Mutating an antibody Fv against a Eubacterium helix-turn-helix protein

The target is a helix-turn-helix (HTH) domain-containing protein from Eubacterium, and the sequence used here may be a single domain of it. Its site spans helices, strands and loops, with nonpolar side chains lying close to charged and polar ones. The binder is an antibody Fv of 233 residues. All structures and binding effects described here are predictions, and none has been measured.

Target sequence: MSRYNKIHRILDIFYMGLNDKYFSTQELSYKYNVSKKTVSRDINEIRSFLSEYRDIIGNAEIVYDRKKQKYHMVYYDYSVQSHSSTCDE

Starting Fv: VH: EVQLVESGGSVVQPGRALRLSCAASGITISNFRMYWVRQAPGKGLEWLGYILLFISNTYYADSVKGRFTISRDNSKNTLYLQMNSLRIEDTAVYYCAKAVKTRSSSSTILTVWGQGTTVTVSS VL: QSVLTQPRSVSGSPGQSVTISCTGTSSINLGDNAVSWYQQHPGKAPKFMIYDDSKRPSGVPDRFSGSKSGNTASLIISGLQAEDEADYYCSSSDSSSRFVFGGGTQLTVL

Computed backbone of the complex, before any changes:
């Protein structure tokens, strides 16, 4: 039996993000013994939580870094240019 | 305007304790990772530790681990640095700083700094 | 327990350009991790000047620019002015939550 049920996976990923860790679906798939698609769904659940509660918890996001080919958490404000597109102001 | 103001620096003897404060305005500090950084006279910048956004987990540089504690009081929008067992080498200007990390950034950026508070440890 | 490598000092005349280098360590490779730059005048707090290797925050003059090639980042200051005389620090962090500064570079104008 894996100690990494869905709740534990989501909490572990969120904690890694808060700690500036980079993570990939491949790495977490091996760590949790689940499919990459399952890990992608877990990450998307965290992204949805952060987006839905933005007015309470601020400007945190989980984003994909194409150069590193991994996900990480970001937290920004208007003091830096953090937008990747003019369409998503 | 985002502003960080440190206070609590003084002259103390080795072995004593001291608590520094960093009062923030213009932001909610729990939404950002907050850092403490020091600078000894004539020396470079040295990061000391940080507290996570949202939760109270803290991390420290090896030089201060076990002696210094970072905390945050969200109701006062204030960051603290508790310094115990102070040593002569802890003499420095102490800064607090607000960190951000952007979509395109791979590393933490200290975007806003306080003016610093001076701690002198001497016999 | 590494620090980013910077030259101890650089100098230039008003109107010239100078470059301040910042080289990564075995534990923090600047090819993989973004670099920020800070300016510090004597007796003052550091000021955020460059992020993500080459981006300028609002209010920083365009004569300050940054670049990175491999494990070395550069801060380029063109059209040197007397007020550019200051200490300059690079910084970076990695996926293991380490944060580091460079040792600092003293820029002298004239």
């Amino acid at each position: 039996m894996s100690r990494y049920n869905k709740i534990h996976r989501i909490l572990d990923i969120f904690y890694m993000g808060l700690n500036d860790k980079y993570f990939s679906t491949q790495e977490l798939s091996y760590k949790y013994n689940v499919s990459k698609k399952t890990v992608s769904r877990d990450i998307n659940e965290i992204r949805s939580f952060l987006s839905e509660y933005r007015d309470i918890i601020g400007n945190a996001e989980i984003v994909y870094d194409r150069k590193k080919q991994k996900y990480h958490m970001v937290y920004y404000d208007y003091s830096v240019q953090s937008h990747s597109s003019t369409c998503d102001e | 305007e985002v502003q960080l103001v440190e206070s609590g620096g003084s002259v103390v003897q080795p072995g004593r304790a001291l608590r520094l404060s960093c009062a923030a305005s213009g932001i909610t500090i729990s939404n950002f990772r907050m850092y403490w950084v020091r600078q000894a006279p004539g020396k470079g910048l040295e990061w000391l530790g940080y507290i996570l956004l949202f939760i109270s987990n803290t991390y420290y540089a090896d030089s201060v681990k076990g002696r210094f504690t970072i905390s945050r009081d969200n109701s006062k929008n204030t960051l603290y640095l508790q310094m115990n067992s102070l040593r002569i080498e802890d003499t420095a200007v102490y800064y607090c700083a607000k960190a951000v990390k952007t979509r395109s950034s791979s590393s933490t950026i200290l975007t806003v700094w306080g003016q610093g508070t001076t701690v002198t440890v001497s016999s | 327990q590494s620090v980013l490598t910077q030259p101890r000092s650089v100098s230039g005349s008003p109107g010239q350009s100078v470059t301040i280098s910042c080289t990564g360590t075995s534990s923090i490779n600047l090819g993989d991790n973004a670099v920020s730059w800070y300016q510090q005048h004597p007796g003052k707090a550091p000021k955020f000047m460059i992020y993500d290797d080459s981006k300028r925050p609002s209010g920083v003059p365009d004569r300050f620019s940054g670049s990175k090639s491999g494990n070395t980042a550069s801060l380029i200051i063109s059209g040197l002015q007397a007020e550019d005389e200051a200490d300059y620090y690079c910084s970076s962090s990695d996926s293991s939550s380490r944060f580091v500064f460079g040792g600092g570079t003293q820029l002298t104008v004239l």

Residues are numbered sequentially along each chain, without an antibody numbering scheme. At the start, heavy-chain CDR-H2 lies against target F14, Y15, L18 and I57, all in helices. CDR-H3 follows the target strand from H72 to Y75 and the loop beyond it, while the light chain meets target Y22, K68 and V80. Each round mutates the best design so far, called the template, and is judged against it.

The first round makes light-chain S95H in CDR-L3, where the serine rests against target Y22. The mutant is expected to be a weaker binder. It cannot be placed on the target with confidence, so its contacts are unknown, but an imidazole ring may be too bulky for the space beside the tyrosine.

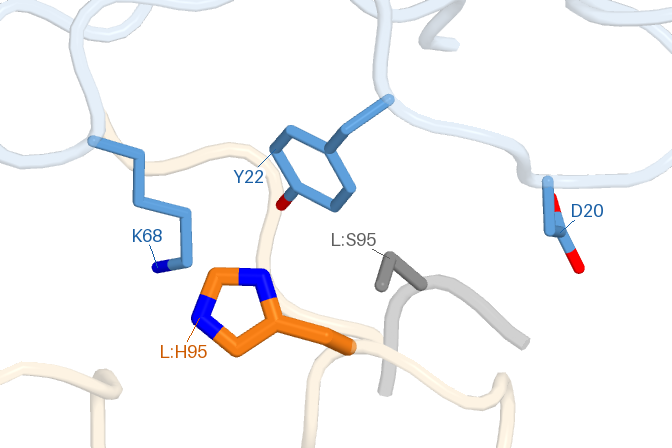
Light-chain S95H with target D20, Y22 and K68, showing the old side chain in gray, the new one in orange and the target's residues in blue. The close-ups each come from a single predicted structure, whose polar contacts are dashed; the text follows the consensus of the predictions, so the two can differ.

Heavy-chain F54Y follows, in CDR-H2. The phenylalanine sits among target F14, L18, I57 and A60. Weaker binding is predicted, and no reliable arrangement of the complex emerges. Tyrosine adds only a hydroxyl, which would probably be costly to bury among these nonpolar neighbours without a hydrogen-bond partner.

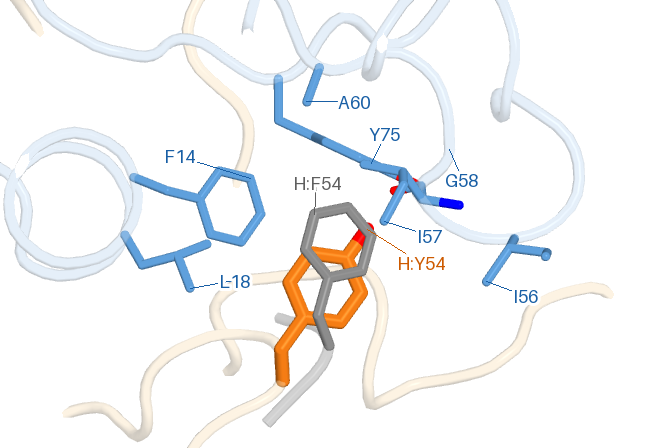
Heavy-chain F54Y with target F14, L18, I57, A60 and nearby residues.

In CDR-H3, heavy-chain S106G removes a side chain that only grazes target Y22 and K68. This variant is expected to bind more weakly, and its position on the target is uncertain. Such faint contacts do not explain the loss, although glycine may make the loop too flexible to hold its shape.

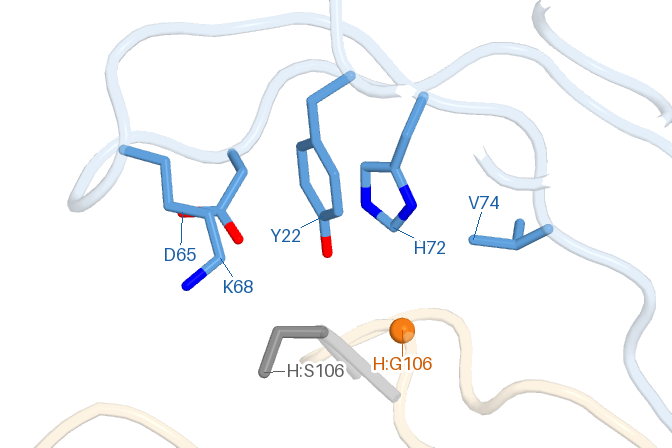
Heavy-chain S106G with target Y22, D65, K68, H72 and V74.

Round four makes heavy-chain N31Q in CDR-H1, where the asparagine brushes target I56, I57, G58 and Y75. The result is expected to be a stronger binder and becomes the template. The glutamine donates hydrogen bonds to the backbone of target D55 and I56 and lies against I56, I57 and G58, while heavy-chain F54 loses its contact with target L18. The extra methylene probably lets the amide reach carbonyl groups left exposed at the end of the helix.

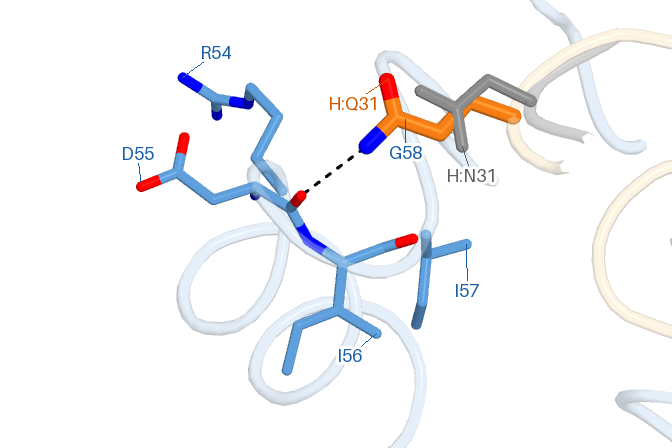
Heavy-chain N31Q with target R54, D55, I56, I57 and G58.

The next round pairs heavy-chain T102L and T111V, both in CDR-H3. T102 rests on target V80, and T111 is only marginally in contact with target S79 and V80. Together they give what is expected to be a weaker binder. The leucine now touches target Y76 as well as V80, and the valine settles against V80, so the added nonpolar contact does not account for the outcome. A lost threonine hydroxyl may matter, but the two mutations cannot be separated.

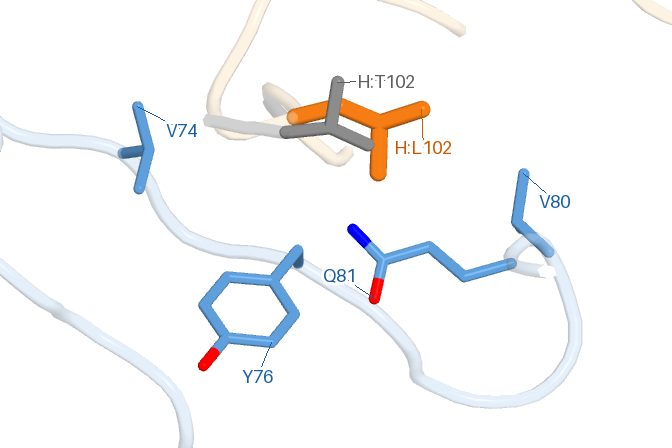
Heavy-chain T102L with target V74, Y76, V80 and Q81.

Light-chain Y51H changes a framework tyrosine that lies against target V80. Predicted binding is about the same, and the template stays. Histidine keeps the contact, which suggests that a smaller ring can cover the valine about as well.

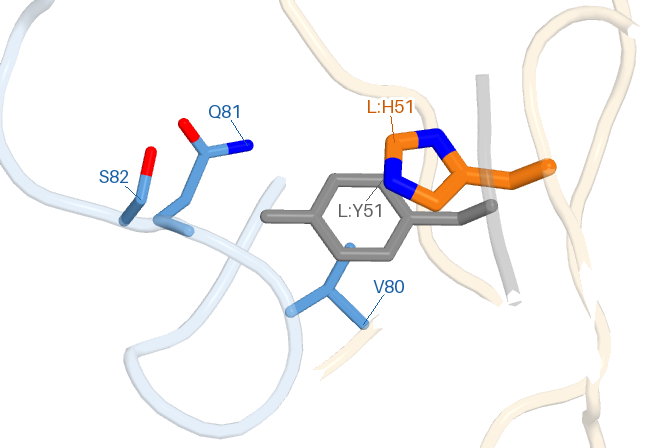
Light-chain Y51H with target V80, Q81 and S82.

Round seven returns to CDR-H2 with heavy-chain L53T. The leucine nestles between target L18 and Y75. A weaker binder is expected, and the model no longer settles on a clear binding mode. Threonine is shorter and more polar, so it probably leaves this greasy space poorly filled.

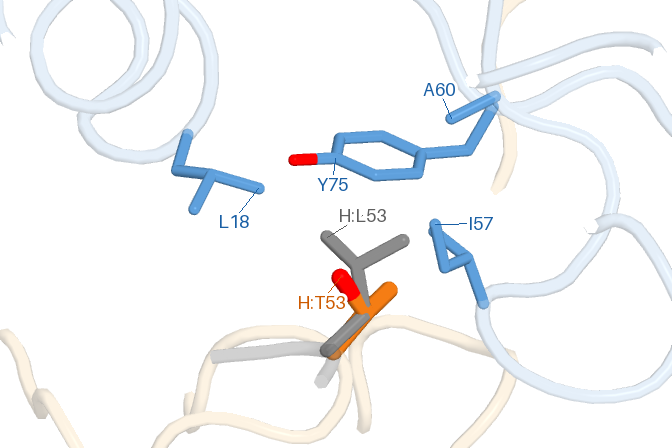
Heavy-chain L53T with target L18, I57, A60 and Y75.

In the same loop, heavy-chain N57S shortens an asparagine that hydrogen bonds to target Y15. The mutant is expected to bind about as well as the template and is not adopted. Serine scarcely reaches the tyrosine, so the original bond seems to be worth little, perhaps because water can replace it.

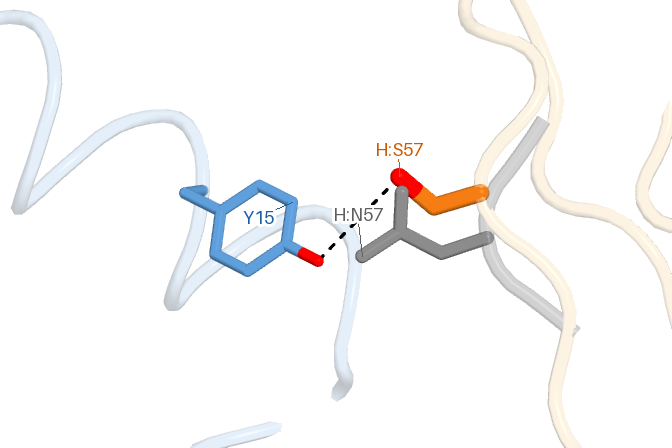
Heavy-chain N57S with target Y15.

Light-chain N33R alters a CDR-L1 residue that has no lasting contact with the target. Expected binding is essentially unchanged, and the asparagine stays. Arginine finds no steady partner either, so its charge appears to go unused. A hydrogen bond from light-chain S97 to the backbone of target N19 disappears at no evident cost.

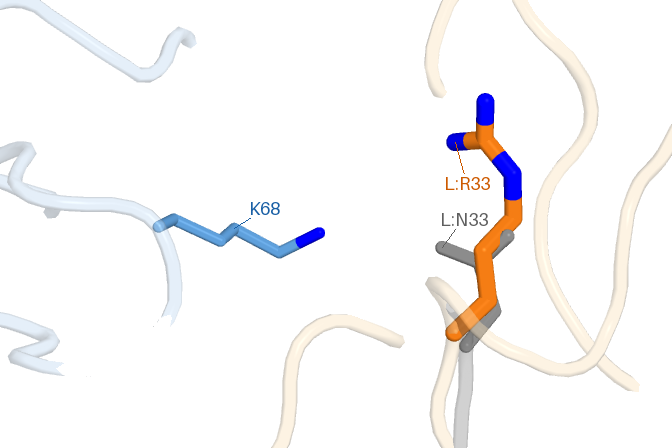
Light-chain N33R with target K68.

Round ten makes heavy-chain R33W in CDR-H1. The arginine forms a salt bridge with target D20 and a hydrogen bond to the backbone of target L18. With tryptophan, the Fv is expected to be a weaker binder, and its placement becomes unreliable. A neutral, rigid indole presumably cannot serve both the carboxylate and the carbonyl as a guanidinium group does.

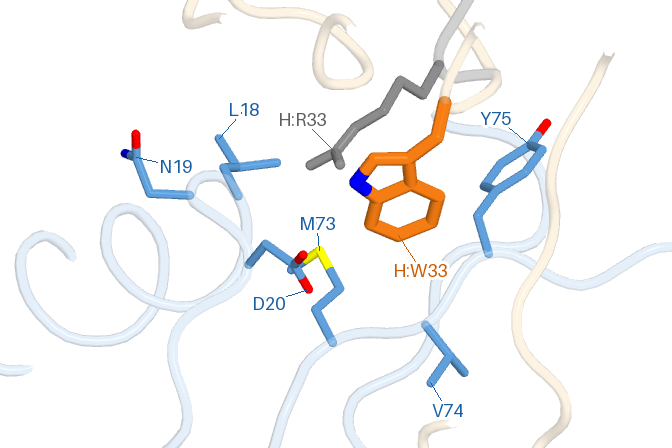
Heavy-chain R33W with target L18, N19, D20, Y75 and nearby residues.

Heavy-chain L52H in CDR-H2 is then combined with light-chain P57K in CDR-L2. In the template, the leucine lightly touches target L18 and N19, and the proline skims target S79. The double mutant is expected to be a weaker binder. No dependable model of the complex results, and the cause could be a polar ring beside target L18, the loss of proline's backbone constraint, or both.

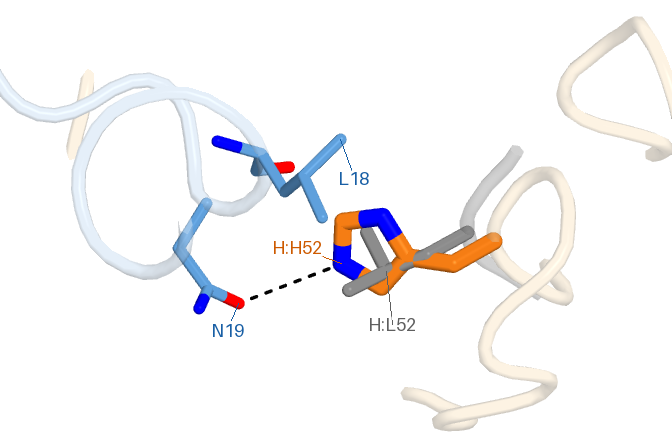
Heavy-chain L52H with target L18 and N19.

Heavy-chain F32W enlarges a CDR-H1 ring that rests on target D77. Neither stronger nor weaker binding is expected, so the template is retained. The tryptophan reaches target Y76 as well, and heavy-chain R103 gains a hydrogen bond to that residue. There seems to be room for the larger ring, but the added contacts bring no clear benefit.

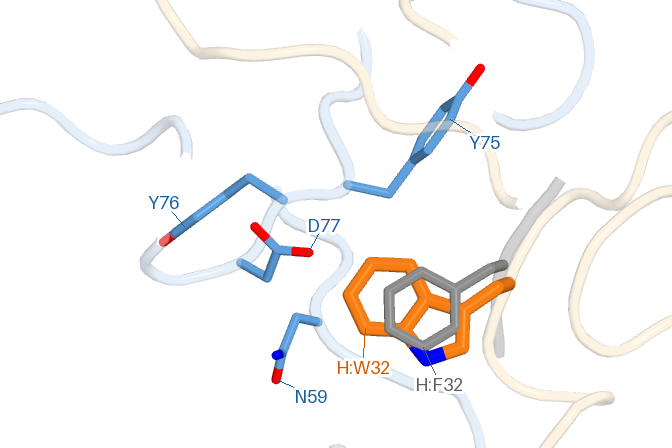
Heavy-chain F32W with target N59, Y75, Y76 and D77.

Round thirteen combines heavy-chain T108S in CDR-H3 with light-chain D32W in CDR-L1. The threonine barely meets target D20, and the aspartate hydrogen bonds through its backbone to target K68. This design is expected to be a far stronger binder, and both mutations enter the template. The tryptophan keeps the backbone bond and also lies against K68, while the serine only brushes target D20 and Y75. Heavy-chain R103 and S105 gain backbone hydrogen bonds to target H72 and Y22, respectively, and light-chain S97 loses its bond to target N19. An indole is a good partner for lysine's hydrocarbon stem and charged tip, and the smaller serine may let CDR-H3 seat more closely. Either mutation, or both, could be responsible.

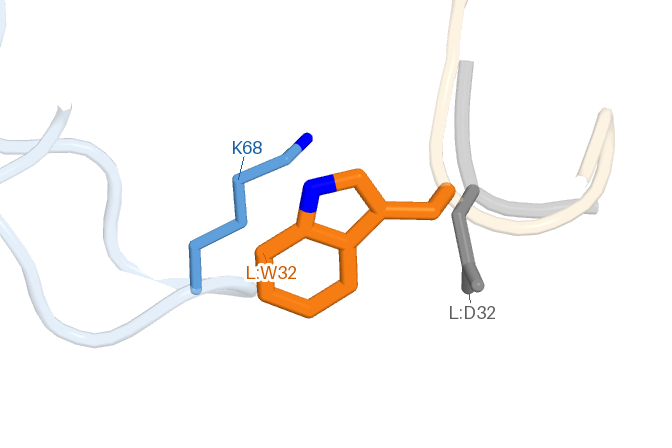
Light-chain D32W with target K68.

Heavy-chain T111I replaces a CDR-H3 threonine that now rests on target S79. The expectation is a weaker binder. Isoleucine contacts target D77 and V80 instead, and other parts of the interface shift. Heavy-chain K101 trades packing on target D20 for V74, heavy-chain R103 exchanges its backbone bond to target H72 for a salt bridge with E61, and heavy-chain S108 bonds to target Y75 as heavy-chain L53 loses touch with it. Valine at position 111 also belongs to a variant with weaker predicted binding, so the threonine hydroxyl may help to hold the loop in place.

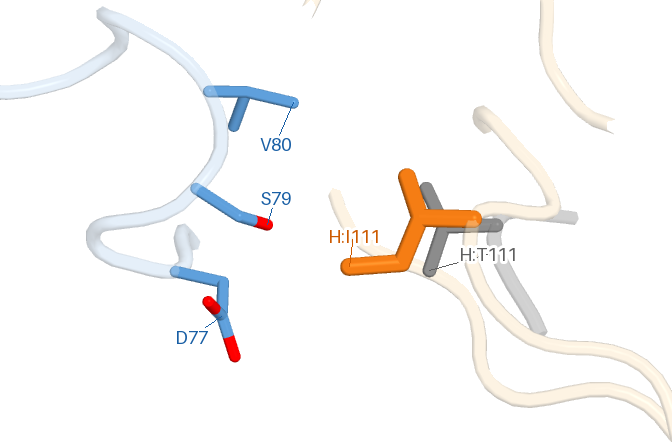
Heavy-chain T111I with target D77, S79 and V80.

Heavy-chain R33F and L52P come together in the next round. The arginine pairs with target D20, bonds to the backbone of target L18 and lies against target Y75, while the leucine contacts L18. This Fv is expected to be a much weaker binder, and it finds no convincing position on the target. Like tryptophan, phenylalanine cannot form the salt bridge, and proline may also distort CDR-H2. How the loss divides between them is unknown.

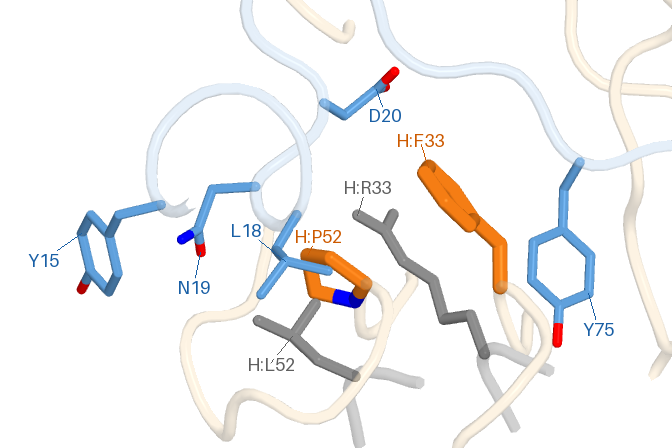
Heavy-chain R33F and L52P with target Y15, L18, N19, D20 and Y75.

Round sixteen makes heavy-chain R103N in CDR-H3. The arginine touches target V63 and S84, and its backbone hydrogen bonds to target H72. A stronger binder is expected, and the mutant becomes the template. Asparagine keeps the V63 contact and the H72 bond, adds a bond from its backbone to target S82, and bonds to the backbone of target H83. Heavy-chain K101 meanwhile loses its salt bridge with target D20. The compact amide probably lets the target's C-terminal loop draw closer than the long arginine allows.

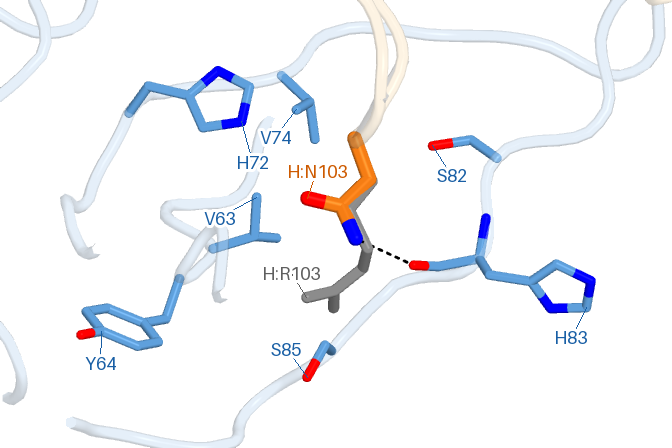
Heavy-chain R103N with target V63, H72, S82, H83 and nearby residues.

The best design overall therefore carries heavy-chain N31Q, R103N and T108S with light-chain D32W. It is expected to be a far stronger binder than the starting Fv, and its interface is modelled with confidence.

Final Fv: VH: EVQLVESGGSVVQPGRALRLSCAASGITISQFRMYWVRQAPGKGLEWLGYILLFISNTYYADSVKGRFTISRDNSKNTLYLQMNSLRIEDTAVYYCAKAVKTNSSSSSILTVWGQGTTVTVSS VL: QSVLTQPRSVSGSPGQSVTISCTGTSSINLGWNAVSWYQQHPGKAPKFMIYDDSKRPSGVPDRFSGSKSGNTASLIISGLQAEDEADYYCSSSDSSSRFVFGGGTQLTVL

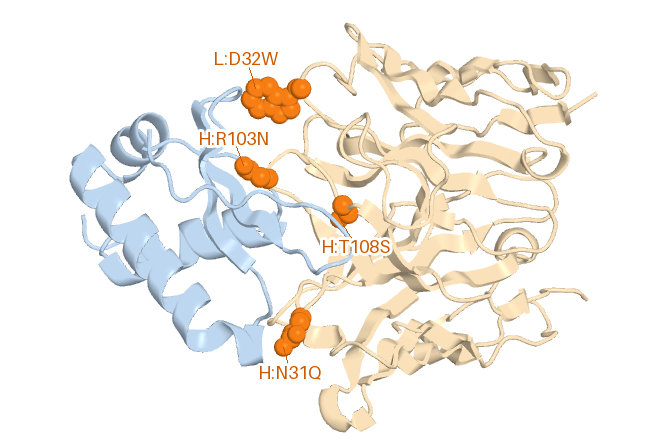
The whole final complex, with the target in pale blue, the binder in pale orange and the side chains that differ from the start as orange spheres.

Against this target, the predictions favor nonpolar side chains over the patch formed by F14, L18, I57 and Y75, supplied here by heavy-chain L53 and F54 with L52 and I55 alongside. They favor arginine at heavy-chain 33, where it engages both target D20 and the backbone of L18. Amides of the right length suit the target's exposed backbone: glutamine at heavy-chain 31 near target D55, and asparagine at heavy-chain 103 near target H83. CDR-H3 also holds the target strand through heavy-chain K101 and N103, while heavy-chain K98 pairs with target D77. Tryptophan at light-chain 32, against target K68, is favored together with serine at heavy-chain 108, though neither is tested alone.

The predictions disfavor hydroxyl-bearing replacements at heavy-chain 53 and 54, aromatic rings at heavy-chain 33, glycine at heavy-chain 106, nonpolar replacements for heavy-chain T111 and histidine at light-chain 95. Heavy-chain 32 and 57 and light-chain 33 and 51 tolerate the mutations tried without benefiting from them. Extra contact alone is a poor guide here, since it can accompany unchanged or even weaker predicted binding.